The binder covers a patch of an SCP2 domain-containing protein from the Asgard group, where two helical segments and a short strand present hydrophobic side chains bordered by lysines and arginines. It is a helical minibinder of 79 residues, and its second helix supplies most of the starting contacts.

Target sequence: MTHDLLELMRERLAIGLEREATIDAIEGWERTAQLTLKEGPVYHFIVKDNTITLHEGPLDDADMRIQSDEETIRKLFLEEMSATAALFKRKLKVKGSTSDLMKLRHIF

Starting binder sequence: QDFLNIKELSEEEAERTIKKHEEAAFYFLVALQQGIPGESLRQYADIFGKFVEVFVEIMESGLSDEEKEKAALNVLARN

A model of the two together, with the target as the first chain:
């Protein structure tokens, strides 16, 4: 389960990074986000050098913190649900500066 | 208050409204989760446009967070 999700997220990030809109949105942006799943696994994203990389494990000083569950994260990366819809349905919780969080939907 | 007539939107209606007003909806929902003062929404007036003052009122209301989310979505759905 967790391994399937990790592979999915990495594959979908690679696809997204081929998009001009995604690259434009993260240009010059250096930030980190911790993703904590209700099921237990913890990951972190590093946005740096015009790319997004995904790593296993916590990042205590992450700029942003994301809480969700595996089903929701899978839907977000498969583009079956928007981040806005997930927030509305209370399936996605985010914490960080407002300006940082406004760019967060480019990760999904 | 205009937002007190909160109607339950179908999932389809909610998704259409979010898609039409996604940036405003996203900003409001993030702001609500962060617990920022309602007055702080005015710094995003270019995002909220004509909705900024009603969103401030919703944020400052005594409604629960769930009710605030629905009220904001109802406001967006009318426009």
């Amino acid at each position: 389960m967790t391994h399937d999700l990790l592979e999915l997220m990495r594959e979908r990030l690679a696809i997204g990074l081929e998009r001009e809109a995604t690259i434009d949105a993260i240009e010059g942006w250096e930030r980190t986000a911790q993703l904590t799943l209700k099921e237990g696994p913890v990951y972190h994203f590093i946005v740096k050098d015009n790319t997004i990389t995904l790593h296993e494990g916590p990042l205590d000083d992450a700029d942003m913190r994301i809480q969700s569950d595996e089903e929701t994260i899978r839907k977000l990366f498969l583009e079956e649900m928007s981040a806005t819809a997930a927030l509305f349905k209370r399936k996605l919780k985010v914490k960080g500066s407002t300006s940082d969080l406004m760019k967060l939907r480019h990760i999904f | 208050q205009d937002f007190l007539n909160i109607k339950e939107l179908s999932e389809e209606e909610a998704e259409r409204t979010i898609k039409k007003h996604e940036e405003a909806a996203f900003y409001f929902l993030v702001a609500l989760q962060q617990g920022i003062p309602g007055e702080s929404l005015r710094q995003y007036a270019d995002i909220f446009g004509k909705f900024v003052e009603v969103f401030v009122e919703i944020m400052e209301s005594g409604l629960s967070d769930e009710e605030k989310e629905k009220a904001a979505l109802n406001v967006l759905a009318r426009n």

All structures are predicted, and each effect on binding is computed from them rather than measured. Every mutation is made in the binder, and each mutant is compared with the current lead, initially the starting design.

## F26V

F26, on binder helix 2, rests against target T84, L87, M102 and R105. With F26V, the modelled interaction gets much weaker. The mutant cannot be placed reliably on the target, which suggests that valine is too small to replace the ring as an anchor.

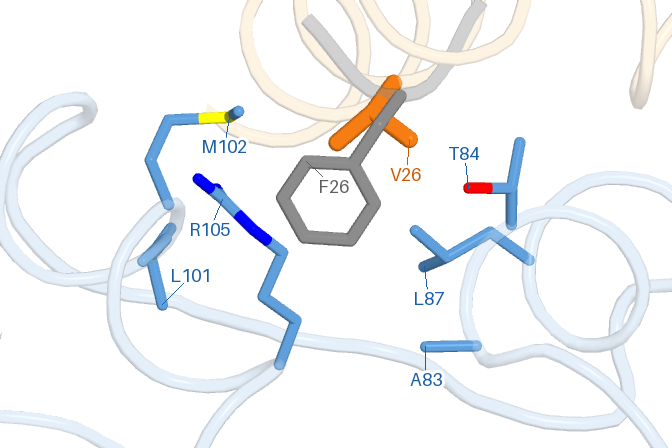
F26V near target T84, L87, M102 and R105, with the old side chain gray, the new one orange and target residues blue. In every panel, a dashed line is a polar contact in that particular model; the text goes by what most predictions agree on, which may be fewer bonds.

## E66W

E66W replaces a helix 5 glutamate that only grazes target R90. The mutant ranks lower. Tryptophan lies against R90 and binder E15 gains a salt bridge to target K89, but losses elsewhere may outweigh this, including the hydrogen bond from binder E22 to target T84.

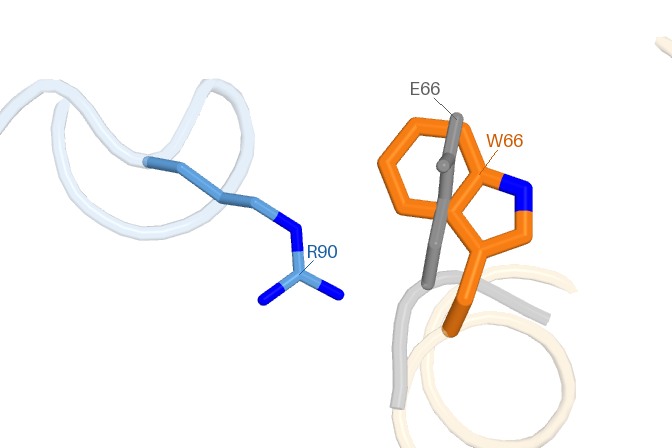
E66W beside target R90.

## Y27L

Y27 on helix 2 contacts target M102. Y27L is predicted to be helpful and becomes the current lead. Leucine touches both T98 and M102, while binder E22 gains a salt bridge to target R105. The smaller side chain may let the helix settle more snugly.

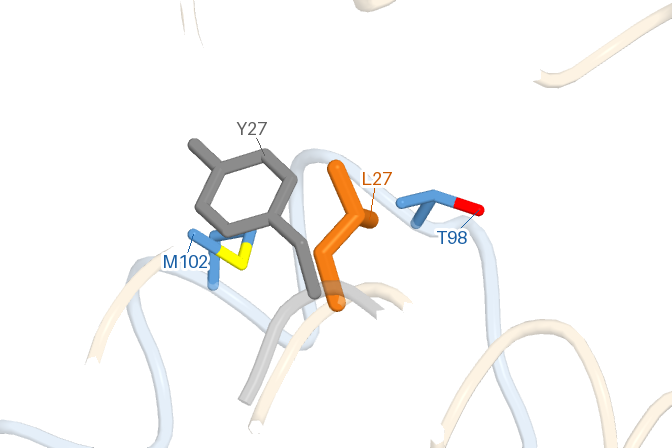
Y27L with target T98 and M102.

## Q34Y

Q34, also on helix 2, touches target K95 and hydrogen-bonds to the G96 backbone. Q34Y ranks far lower. Tyrosine contacts both residues without that bond, and binder Q33 loses its bond to target L92. The ring probably disrupts polar pairing along the target backbone.

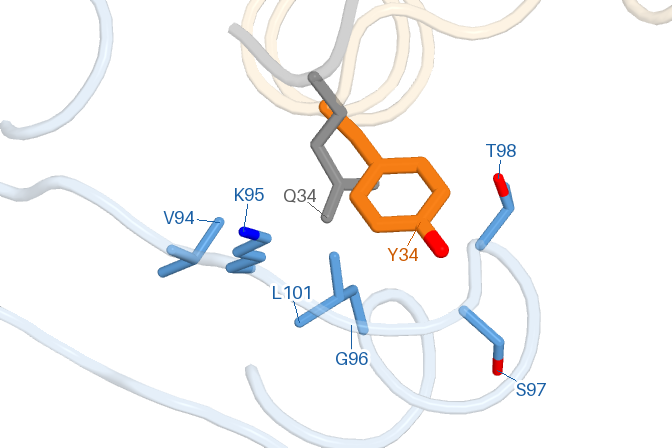
Q34Y alongside target V94, K95 and G96.

## V30F

V30F enlarges a helix 2 residue that sits against target L101. The modelled interaction becomes much weaker. Phenylalanine reaches target V94, S97, T98 and L101, but binder E22 and Q33 lose their links to target R105 and L92, respectively. Its bulk may wedge the helix out of position.

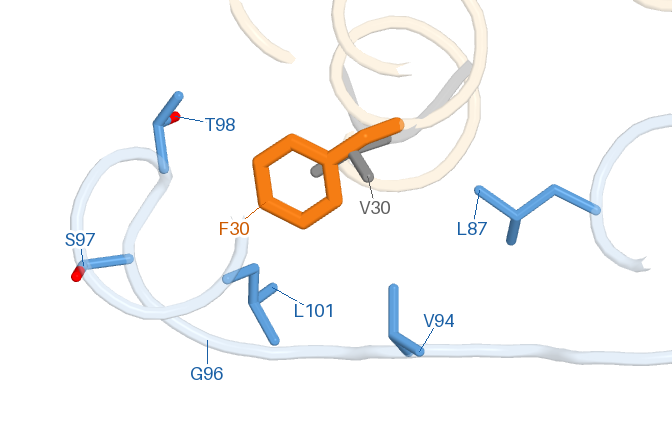
V30F among target V94, S97, T98 and L101.

## Q34N

Q34N shortens the side chain that meets target K95 and the G96 backbone. This mutant ranks higher and is carried forward with Y27L. Asparagine keeps both contacts and adds a hydrogen bond to the target V94 backbone, so the shorter amide seems better placed.

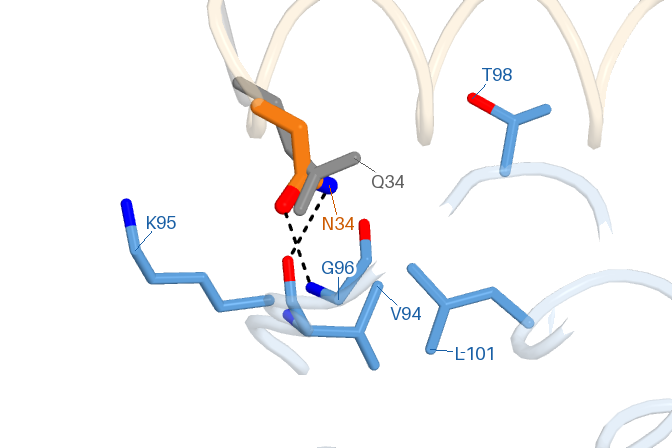
Q34N alongside target V94, K95 and G96.

## I18V

I18 on helix 1 contacts target T84, A85 and F88. Trimming it through I18V is predicted to be harmful. Valine reaches only T84, and the lost hydrophobic coverage is the likely cause.

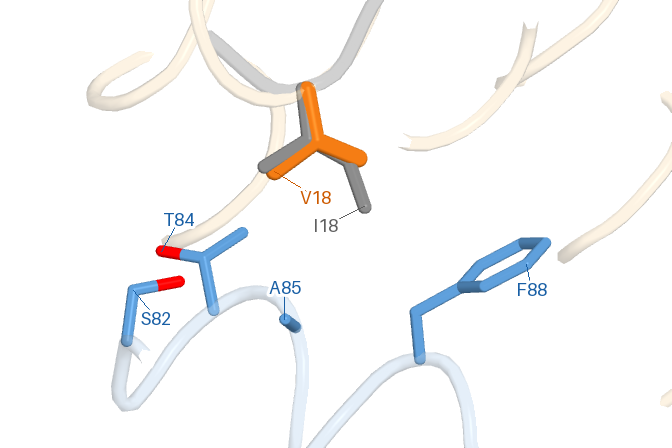
I18V facing target T84, A85 and F88.

## E23R

In the current lead, E23 on helix 2 touches target M102 and forms a salt bridge with R105. E23R leaves the ranking about the same and is not kept. Arginine puts a positive charge near R105, while binder Y44 gains a hydrogen bond to target T98. These contacts do not clearly explain the tolerance.

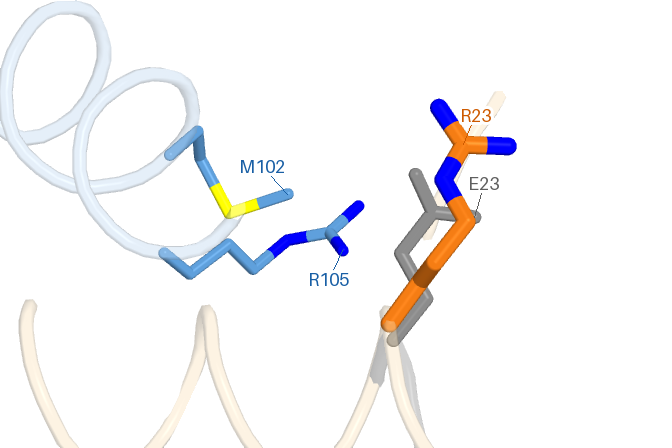
E23R near target M102 and R105.

## N34T

N34T removes the amide that bonds to the backbone of target V94 and G96 and touches K95. The modelled interaction gets weaker. Threonine only brushes this region, probably because its short, branched side chain cannot reproduce the amide's hydrogen bonds.

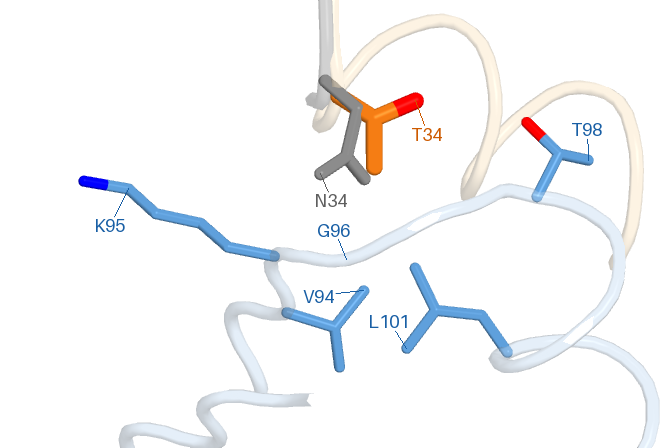
N34T with target V94, G96, T98 and L101.

## L73F

L73 on helix 5 leans on target F88. L73F is predicted to be harmless but brings no gain, so leucine stays. Phenylalanine retains the F88 contact, suggesting that either hydrophobic side chain can serve.

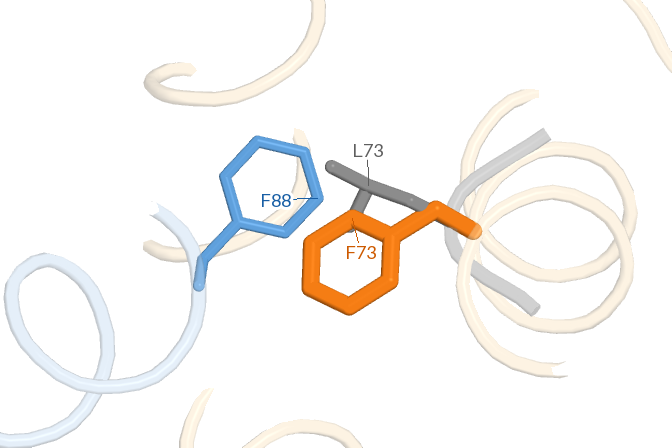
L73F beside target F88.

## Q33W

Q33 on helix 2 hydrogen-bonds to the backbone of target L92 and V94. Q33W ranks far below the current lead. Tryptophan lies against target K93 instead, and binder N34 also loses its bond to V94. The ring's contact apparently cannot replace this polar network.

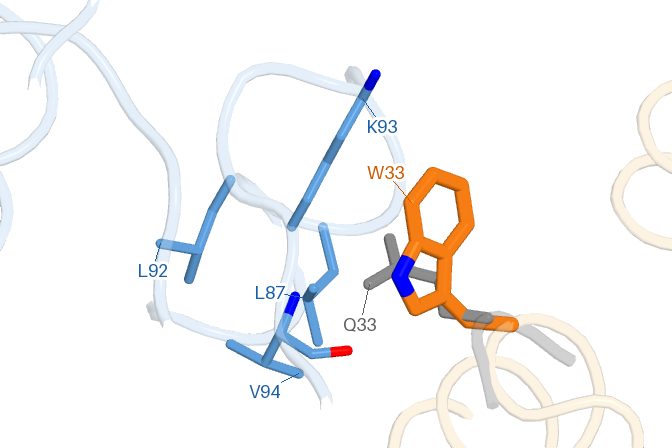
Q33W near target L92, K93 and V94.

## E22R

E22R reverses the charge of a helix 2 residue that hydrogen-bonds to target T84. The mutation is predicted to be harmful. A backbone hydrogen bond links it to T84, but binder E23 loses its contacts with target M102 and R105. Added positive charge near R105 may unsettle this edge.

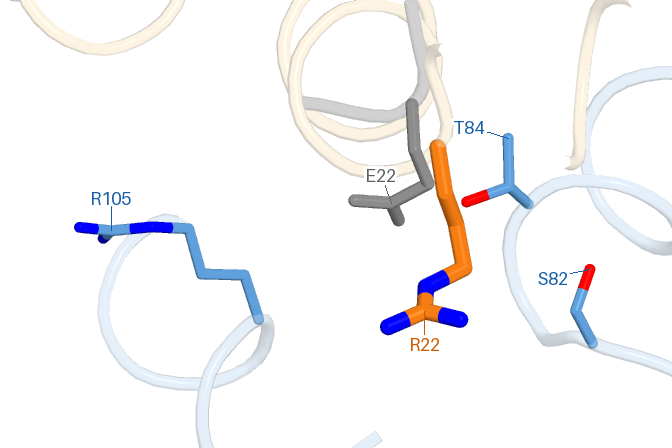
E22R with target S82, T84 and R105.

## Q33Y

Q33Y puts a phenol in place of the amide bonded to the target L92 and V94 backbone. The result is a much weaker modelled interaction. Tyrosine instead touches target L87 and bonds to its backbone. As with tryptophan, losing the original bonds is the likely cost.

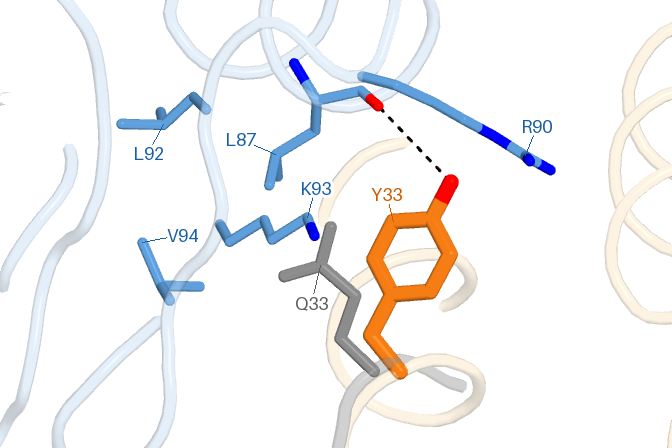
Q33Y near target L87, L92 and V94.

## E69A

E69 on helix 5 forms a salt bridge with target R90. With E69A, the modelled interaction gets stronger, and the mutant becomes the current lead. Alanine nestles against target F88, while binder E66 takes over the bridge to R90. The design thus appears to gain a nonpolar contact without sacrificing charge pairing.

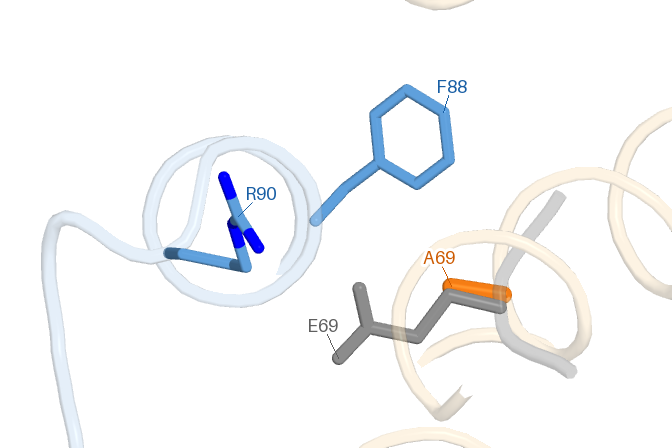
E69A beside target F88 and R90.

## F26Y

F26Y adds a hydroxyl to the ring now surrounded by target T84, L87, L101, M102 and R105. The mutant ranks about level and is not retained. Tyrosine preserves these contacts and bonds to the L101 backbone. Given the valine result, the ring itself seems to matter most.

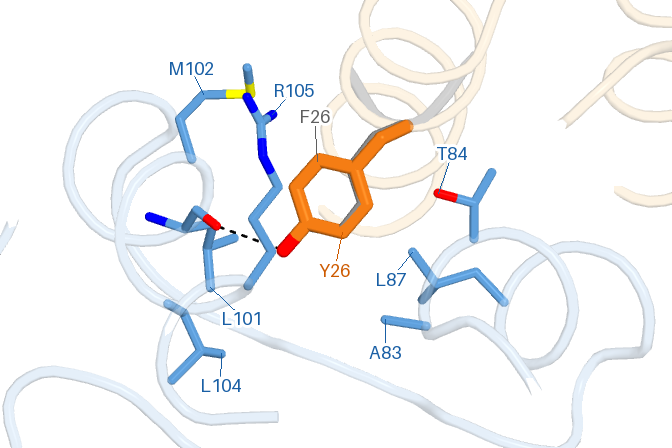
F26Y among target T84, L87, L101, M102 and R105.

## Y44F

Y44 on helix 3 rests against target T98. Y44F leaves the modelled interaction essentially unchanged, and tyrosine stays. Phenylalanine makes the same contact, so the hydroxyl appears dispensable.

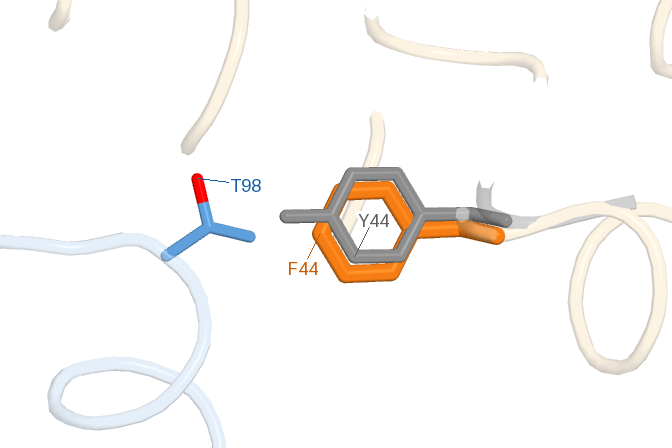
Y44F beside target T98.

## E15A

E15 on helix 1 has only marginal contact with target A85 and K89. E15A is predicted to be neutral and is not adopted. Alanine makes no consistent target contact, as might be expected at a peripheral position.

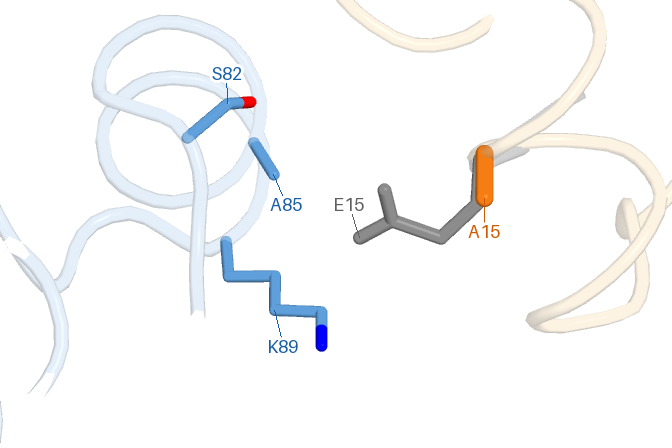
E15A near target S82, A85 and K89.

## I36L

I36L alters a loop residue that skims target T98. The ranking hardly moves, and the current lead stands. Leucine touches T98 just as lightly, probably too little for its shape to matter.

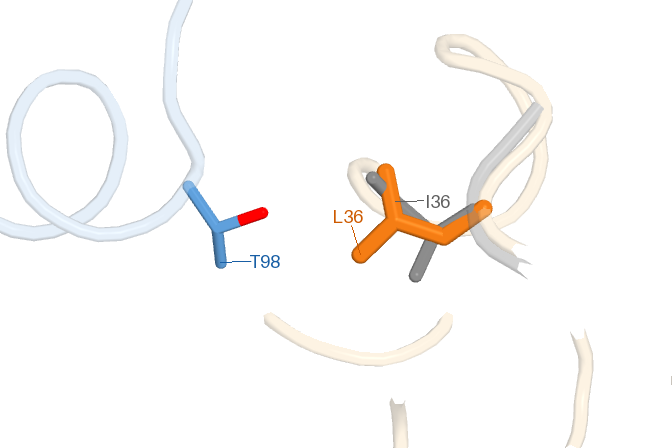
I36L near target T98.

## Overall design and target preferences

The best design is Y27L/Q34N/E69A. It ranks far higher than the start, and its interface is predicted with confidence.

Final binder sequence: QDFLNIKELSEEEAERTIKKHEEAAFLFLVALQNGIPGESLRQYADIFGKFVEVFVEIMESGLSDEEKAKAALNVLARN

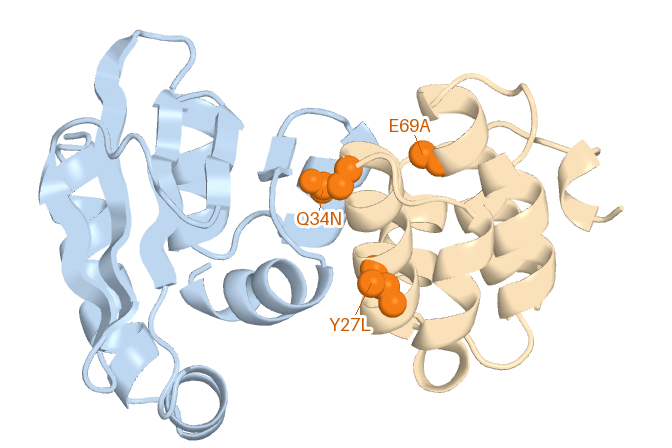
The final complex, with the target pale blue, the binder pale orange and the Y27L/Q34N/E69A side chains as orange spheres.

The predictions favor an interface carried by binder helix 2, with hydrophobic side chains of well-matched size. These are an aromatic ring at 26 between target L87 and M102, leucine at 27 against target T98 and M102, and a compact valine at 30 against target V94 and L101. Beside them, the amides of binder Q33 and N34 bond to the target backbone at L92, V94 and G96.

Around this core, the models prefer isoleucine at binder position 18, with alanine at 69 and leucine or phenylalanine at 73 covering target F88. Binder glutamates at 22 and 66 complement target R105 and R90. The substitutions tried at binder positions 15, 23, 36 and 44 make little difference.

The largest predicted penalties come from shrinking binder residue 26 or placing aromatic rings at 30, 33 or 34. The predictions also disfavor valine at 18, arginine at 22, threonine at 34 and tryptophan at 66.